# Nanobody substitutions against molybdopterin synthase catalytic subunit

The target is the molybdopterin synthase catalytic subunit from Sphingomonadales.

Target sequence: MIDARIQAGDFEPGRQLQRLEELGAGAIASMTIVLRAAADVREVQIDHYPALARNVLARIAAEAETRFGLSGIILIHRHGLLAPGDRIALAAATSADPKAALDGCAFLSESLGKTAPFWRKDVKEDGSAVWR

Starting nanobody, numbered sequentially: QWQLVESGGGLVQAGGSLRLSCTASGFTLDGLFEGWYRQTAGNEREWVALIMGNGPDYYADSVKGRFTISRDNAKNTVYLQMNSLKPEDTAVYYCTAPVLKTSAYLKKYWGQGTPVTVSS

Structure prediction before any mutation:
Amino acid sequence: MIDARIQAGDFEPGRQLQRLEELGAGAIASMTIVLRAAADVREVQIDHYPALARNVLARIAAEAETRFGLSGIILIHRHGLLAPGDRIALAAATSADPKAALDGCAFLSESLGKTAPFWRKDVKEDGSAVWR
Amino acid sequence: QWQLVESGGGLVQAGGSLRLSCTASGFTLDGLFEGWYRQTAGNEREWVALIMGNGPDYYADSVKGRFTISRDNAKNTVYLQMNSLKPEDTAVYYCTAPVLKTSAYLKKYWGQGTPVTVSS
Repeated sequence: MIDARIQAGDFEPGRQLQRLEELGAGAIASMTIVLRAAADVREVQIDHYPALARNVLARIAAEAETRFGLSGIILIHRHGLLAPGDRIALAAATSADPKAALDGCAFLSESLGKTAPFWRKDVKEDGSAVWR
Repeated sequence: QWQLVESGGGLVQAGGSLRLSCTASGFTLDGLFEGWYRQTAGNEREWVALIMGNGPDYYADSVKGRFTISRDNAKNTVYLQMNSLKPEDTAVYYCTAPVLKTSAYLKKYWGQGTPVTVSS
């Protein structure tokens, strides 16, 4: 199972982990990315191009599945207007081999932060903005 | 210190061509998700092209068929070949690369920008 999604709304990590438990592979690893920003940042805008972003997330998931032999993958990435402290992404993997689940999850979460086609603009309390 | 340096911008007539270069120093480009963006006066930066590494490279609809992104690993450089230029391509062009060794989520290296002006 591979579920790679982009959404504006929040998500429940525990609910997503239950979906992987139902596959019965044995081991589950997950990383919830919580958005952090400098103290003077009031909001964070996450831009994306929908078709590009869907293709890249699907490619990241497919590479992780092949490289680590994963039985299931969930990738969720948010877009739009967020605040510091919001959940922004989830990377979760399941395998019968606990090391494969851990290593797959690490690859997925690093790939989201490093290579996902999302662009971050921090909007400060004074109204100025910085592209990250 | 890490940086990206763009070059190759300038003034060109409509229908002409330019090749932009982006050279990294202080880190190695790995050929994945390096990209080009542009910003016209009074507007937000917009994506232009993205290197995918293991498949077809991606382009914004406004530049498909006219622009080609490429790289030279030996020179640690990414290129943007811009053909059939139009006045609406006038912008400051920025190169980006993902930051490999940071905890800051979605942080990218950005260049200083190279201005391109396309006259009619």

Nothing here is measured; all structures and outcomes are computed predictions.

## 1. L32G/P98I

L32G/P98I vs. the parent sequence: far weaker predicted binding. Binder Leu32 in CDR1 has no stable target contact, and Pro98 in CDR3 only grazes target Lys114. The candidate has no reliable pose, which these contacts do not explain. Adding glycine and removing proline may loosen the loops. Neither substitution is kept.

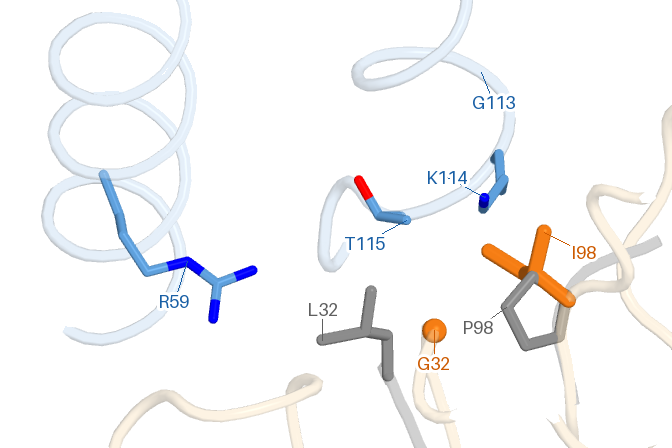
L32G/P98I on the parent pose, with old side chains gray, new ones orange, and target Arg59, Lys114 and Thr115 blue. Throughout, dashed lines are the polar contacts of just the one model drawn; only those that persist from model to model count as bonds in the text.

## 2. F33M/P98A

Predicted affinity (F33M/P98A): a steep decline from the parent sequence, which stays. Binder Phe33 in CDR1 rests against target Val56 and Thr115. Methionine removes that flat ring, while alanine relaxes the backbone at 98. Either could be why the candidate cannot be placed confidently.

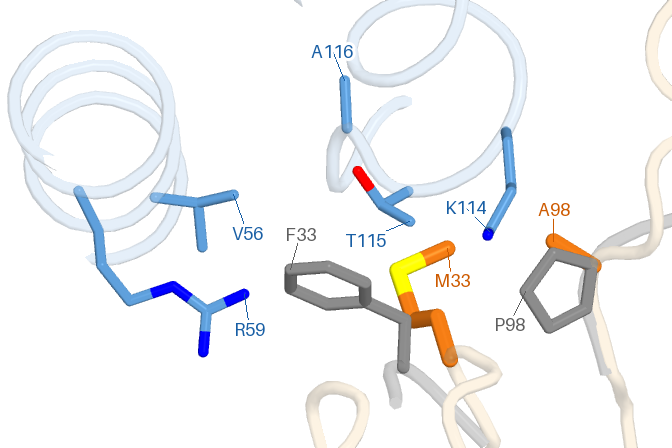
F33M/P98A on the parent pose, near target Val56, Lys114 and Thr115.

## 3. K108F

Against the target, K108F is predicted to perform far worse than the parent sequence. Binder Lys108 in CDR3 hydrogen-bonds to the backbone of target Phe118 and lies against Trp119. Phenylalanine offers a nonpolar surface but no side-chain donor, so the missing bond plausibly explains the lack of a dependable pose. Lysine stays.

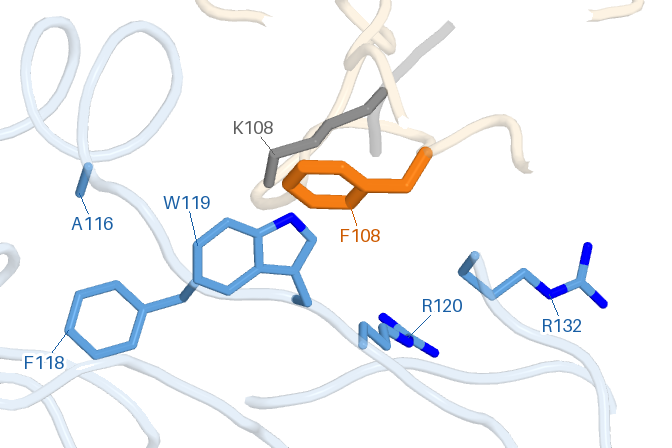
K108F beside target Phe118, Trp119 and Arg132.

## 4. M52P/Y105L

M52P/Y105L vs. the parent sequence: weaker predicted binding. Binder Met52 in CDR2 contacts target Val56 and Arg59. Binder Tyr105 in CDR3 nestles among target Ile33, His77, Ile88, Leu112 and Gly113, hydrogen-bonding to His77 and, through its backbone, to Arg120. Leucine may underfill this pocket, and proline may distort CDR2. The candidate's pose is uncertain, and it is dropped.

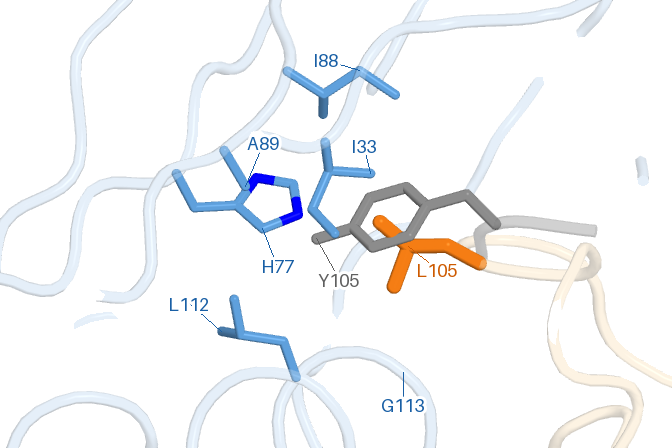
Y105L among target Ile33, His77, Ile88 and Leu112.

## 5. L32H/V99M

Predicted affinity (L32H/V99M): an improvement over the parent sequence. Binder His32, like the leucine before it, has no persistent target contact here. Met99 in CDR3 just brushes target Lys114, where valine has no steady partner. These contacts do not explain the gain. Both substitutions carry forward.

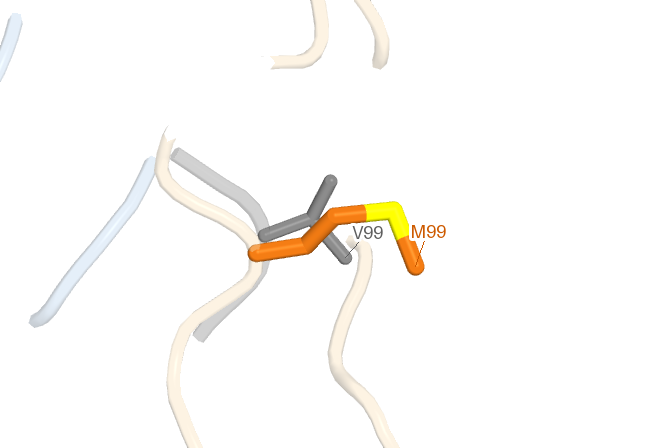
V99M, with no target residue near enough to draw.

## 6. Y105K/K108D

The Y105K/K108D candidate is predicted to perform far worse than the parent sequence and is discarded. No trustworthy pose emerges. Lysine at binder position 105 would bring charge into a largely nonpolar pocket, and aspartate at 108 cannot donate lysine's hydrogen bond to the target Phe118 backbone. Either could be costly.

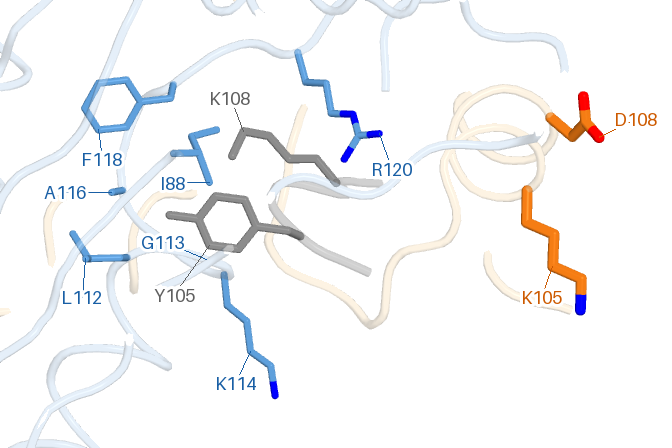
Y105K/K108D on the parent pose, near target Ile88, Leu112 and Phe118.

## 7. M52V/L106N

M52V/L106N vs. the parent sequence: much weaker in prediction. Binder Leu106 in CDR3 sits against target Ile46, Gly113, Phe118 and Arg120, and shares a backbone hydrogen bond with Gly113. Asparagine may cover this site poorly, while valine at 52 may fall short of target Val56 and Arg59. The pose is unresolved, and neither is kept.

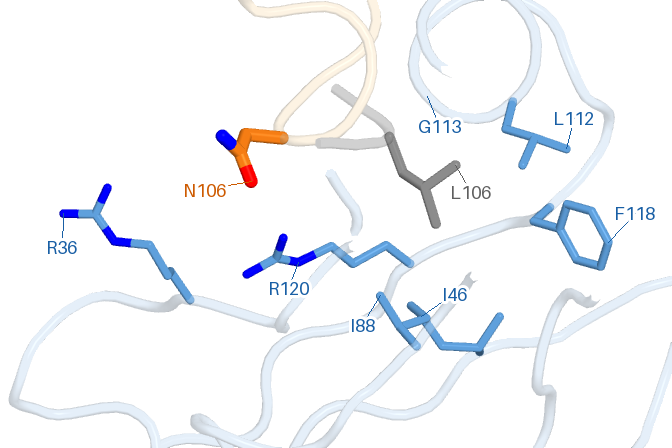
L106N on the parent pose, near target Ile46, Phe118 and Arg120.

## 8. L50G

Predicted affinity (L50G): a large improvement over the parent sequence. Binder Leu50 in CDR2 touches target Leu52, whereas glycine has no stable contact. Elsewhere, binder Glu44 gains a hydrogen bond to target Gln45, though it nears the like-charged Asp47, and the backbone of binder Arg45 bonds to target Trp119. Binder Phe33 leaves target Val56, and binder Leu100 and Leu106 lose backbone bonds to target Lys114 and Gly113.

Removing bulk may let the framework settle more favorably against the target, suggesting that a side chain can make contact and still be in the way. Gly50 carries forward.

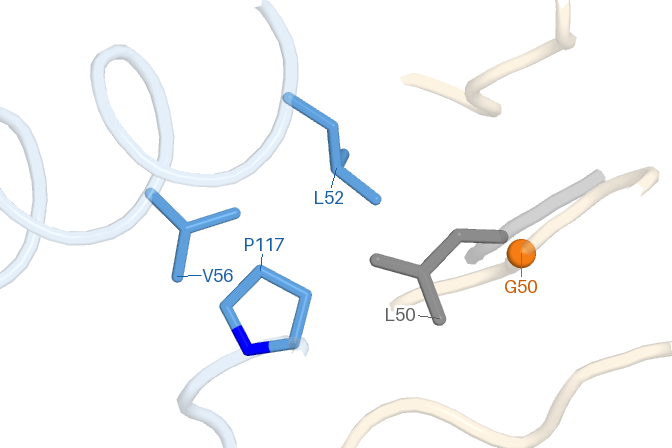
L50G near target Leu52, Val56 and Pro117.

## 9. Y58H/K107Y

Against the target, Y58H/K107Y is predicted to perform better than the parent sequence. In CDR2, His58 keeps tyrosine's contact with target Leu52 but loses its packing and hydrogen bond with Asn55. In CDR3, Lys107 holds a positive charge near target Arg132, whereas Tyr107 lies against Arg120 and Arg132 and hydrogen-bonds to the latter. Relieving repulsion may outweigh the loss at 58, though neither change is tested alone. Both carry forward.

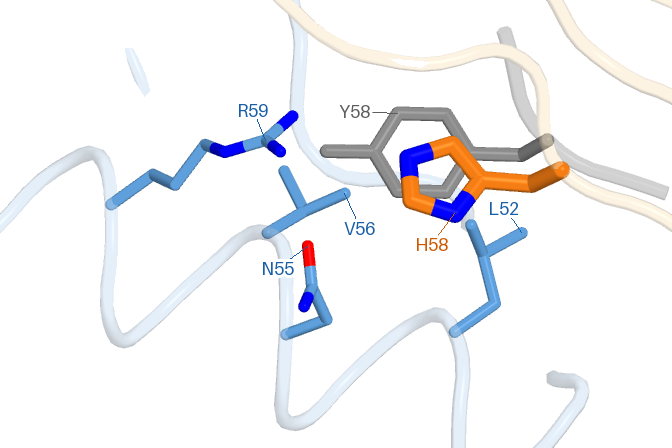
Y58H beside target Leu52, Asn55 and Val56.

## 10. P56A/Y105K

P56A/Y105K vs. the parent sequence: far weaker computed binding. Binder Pro56 in CDR2 leans on target Arg59, and Tyr105 fills the pocket by target His77. Lysine at 105 again accompanies an unreliable pose, consistent with a need for a ring, although losing proline's rigidity may also matter. The parent sequence stays.

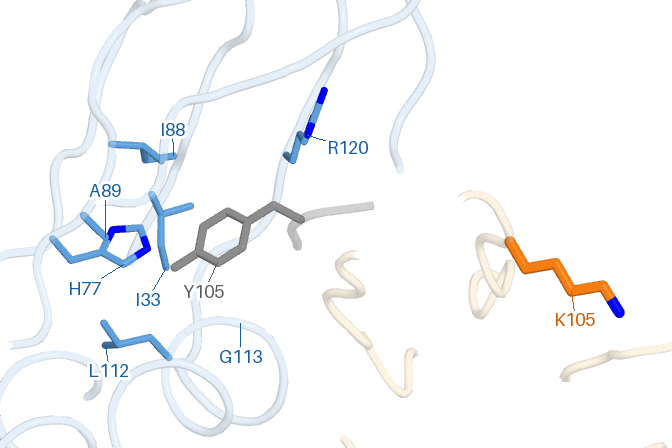
Y105K on the parent pose, among target Ile33, His77 and Ile88.

## 11. H58V/L106Y

Predicted affinity (H58V/L106Y): a sharp decline from the parent sequence. Binder Val58 still touches target Leu52. Binder Tyr106 keeps target Phe118 but trades Ile46 and Arg120 for Ile88, Ala116 and a hydrogen bond to His77. Meanwhile, binder Glu44 and Lys108 lose their bonds to target Gln45 and Phe118, and binder Pro56 leaves target Arg59. The larger ring may win local contacts by displacing others. Neither substitution is kept.

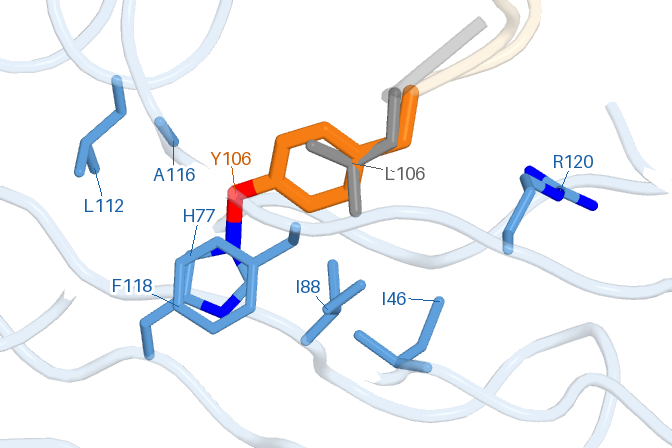
L106Y among target His77, Ile88, Ala116 and Phe118.

## 12. Y107F/K108I

The Y107F/K108I candidate is expected to perform far worse than the parent sequence and is set aside. Both substitutions remove hydrogen-bonding groups: binder Tyr107 bonds to target Arg132, and binder Lys108 to the target Phe118 backbone. No convincing pose results, echoing K108F, so the hydroxyl's own value remains unclear.

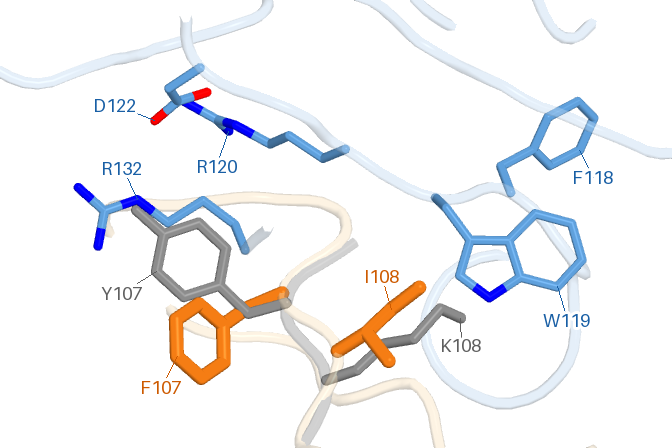
Y107F/K108I near target Phe118, Trp119, Arg120 and Arg132.

## 13. G55Q/Y107Q

G55Q/Y107Q vs. the parent sequence: much weaker predicted binding. In CDR2, Gln55 hydrogen-bonds to target Arg59, which glycine only skims. Binder Gln107, however, leaves target Arg120 and scarcely reaches Arg132. Binder Pro56 also parts from target Arg59, and binder Glu44 from target Gln45 and Asp47. The new bond apparently cannot offset these losses, and the parent sequence stays.

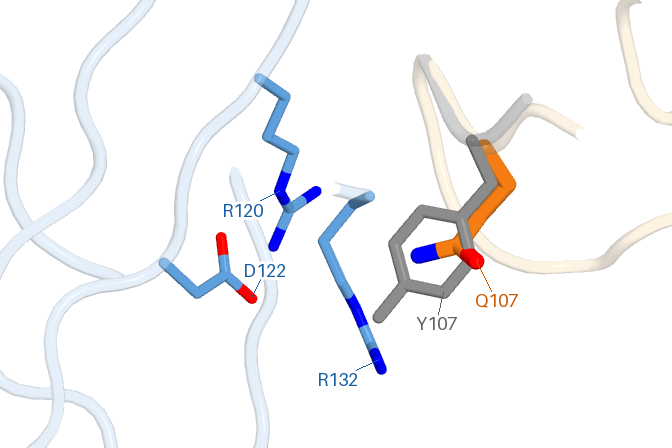
Y107Q near target Arg120, Asp122 and Arg132.

## 14. N54D/Y105F

Predicted affinity (N54D/Y105F): a decline from the parent sequence. Binder Phe105 preserves the pocket packing and the backbone bond to target Arg120, but loses the hydrogen bond to His77. Asp54 in CDR2 grazes target Arg59, where asparagine has no steady contact. Binder Phe33 also loses target Leu52 and Pro117, and binder Pro56 loses target Arg59. The hydroxyl probably helps, though its effect is not isolated. Neither substitution is kept.

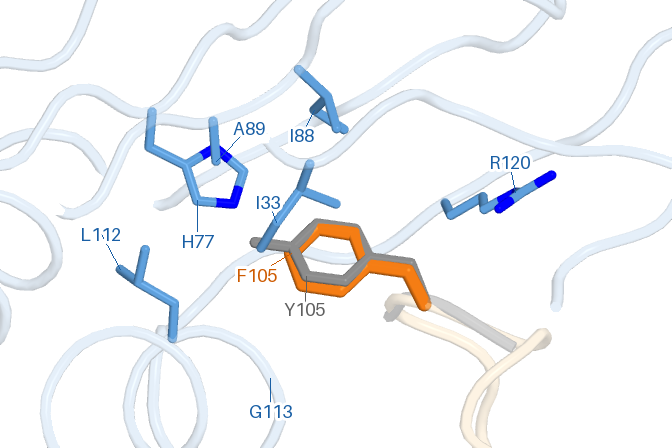
Y105F among target Ile33, His77, Ile88 and Arg120.

## 15. H58Y/L106Q

Against the target, H58Y/L106Q is predicted to outperform the parent sequence. Restored binder Tyr58 contacts target Leu52, Asn55 and Val56 and regains the hydrogen bond to Asn55. Binder Gln106 gives up target Ile46 and Arg120, keeps Phe118, and bonds to the backbones of Leu112 and Ala116. Glutamine may reach groups that asparagine cannot, without tyrosine's bulk. Either substitution could supply the gain, and both carry forward.

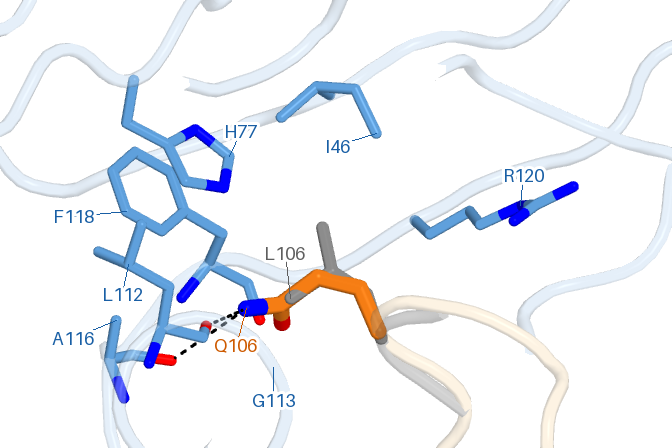
L106Q beside target Leu112, Ala116 and Phe118.

## 16. P56G/K108Q

P56G/K108Q vs. the parent sequence: far weaker modelled binding. Glycine removes the ring that meets target Arg59 and may loosen CDR2. Glutamine can donate hydrogen bonds but is neutral and shorter than lysine, so it may suit target Phe118 and Trp119 less well. The candidate lacks a reliable pose and is dropped.

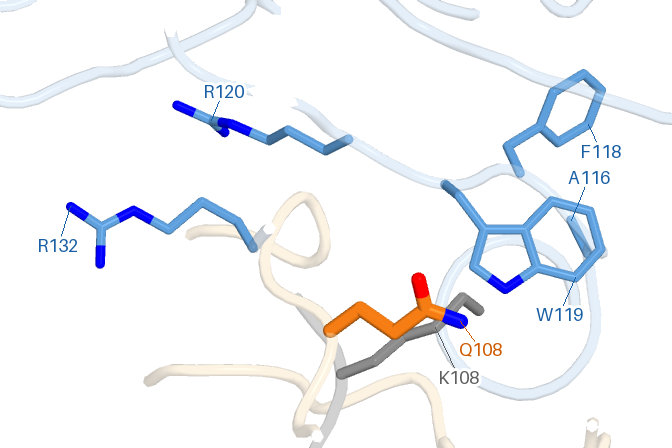
K108Q beside target Phe118, Trp119 and Arg132.

## 17. F33H/L100N

Predicted affinity (F33H/L100N): a large decline from the parent sequence, which stays. Binder Phe33 contacts target Leu52, Thr115 and Pro117, while Leu100 in CDR3 lies along target Lys114 and bonds to it through its own backbone. More polar side chains may weaken either patch, but the candidate's placement is too uncertain to tell.

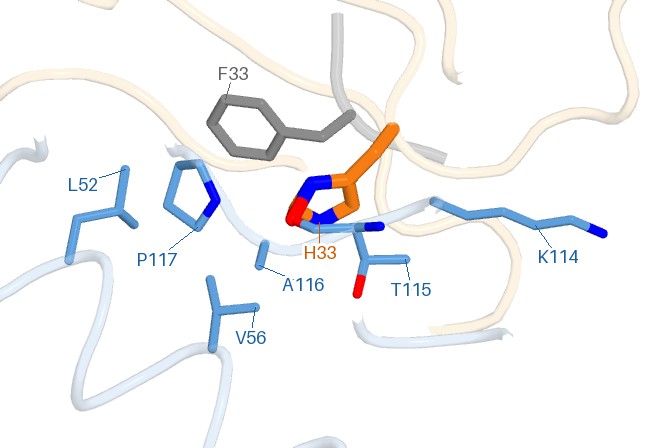
F33H near target Leu52, Thr115 and Pro117.

## 18. F33Y/Y58L

The F33Y/Y58L candidate is predicted to perform far worse than the parent sequence. Binder Tyr33 retains only target Pro117, and binder Leu58 only target Leu52. Binder His32 picks up target Thr115, but framework Glu44 loses target Gln45 and Trp131, and framework Arg45 its bond to target Trp119. The added hydroxyl or the lost ring may shift the whole binder. Neither substitution is kept.

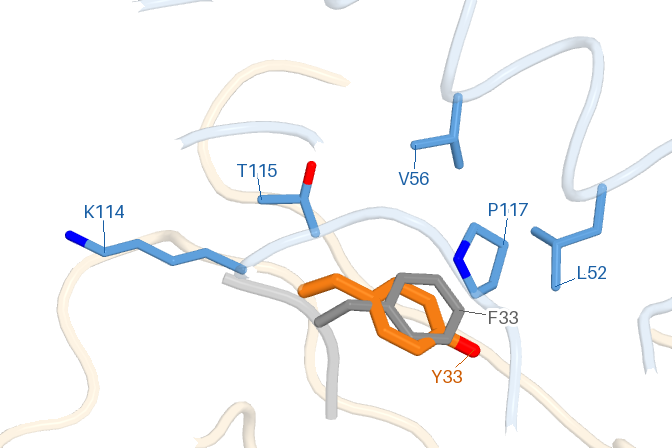
F33Y near target Leu52, Thr115 and Pro117.

## Final design and target preferences

Candidate 15 is the best overall. It carries L32H/L50G/V99M/L106Q/K107Y and is predicted to bind far better than the starting nanobody.

Final sequence: QWQLVESGGGLVQAGGSLRLSCTASGFTLDGHFEGWYRQTAGNEREWVAGIMGNGPDYYADSVKGRFTISRDNAKNTVYLQMNSLKPEDTAVYYCTAPMLKTSAYQYKYWGQGTPVTVSS

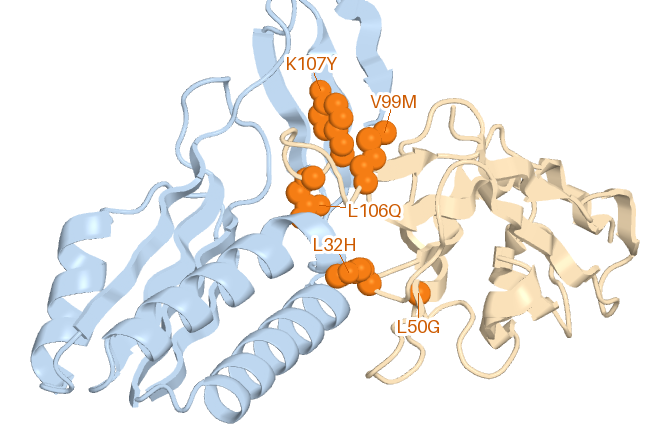
The final complex, with the target pale blue, the binder pale orange and side chains differing from the start as orange spheres.

In CDR3, the predictions favor Tyr105 for the pocket at target His77, a slender hydrogen-bonding Gln106 for the target backbone, aromatic Tyr107 against target Arg120 and Arg132, and a long, charged Lys108 reaching the target Phe118 backbone.

Along the target's Leu52 to Arg59 helix, they favor keeping binder Phe33, Met52, Pro56 and Tyr58, with glycine making room at 50. In the final model, binder His32 also bonds to target Thr115, framework Tyr37, Trp47 and Trp110 gather around target Trp119, and binder Glu44 forms a salt bridge with target Lys121.

The predictions disfavor leucine at 50, nonaromatic residues at 105, asparagine or tyrosine at 106, and every tested replacement of Phe33, Pro56, Pro98 or Lys108. Only L50G and K108F are tested alone, so the other preferences are inferences from paired substitutions.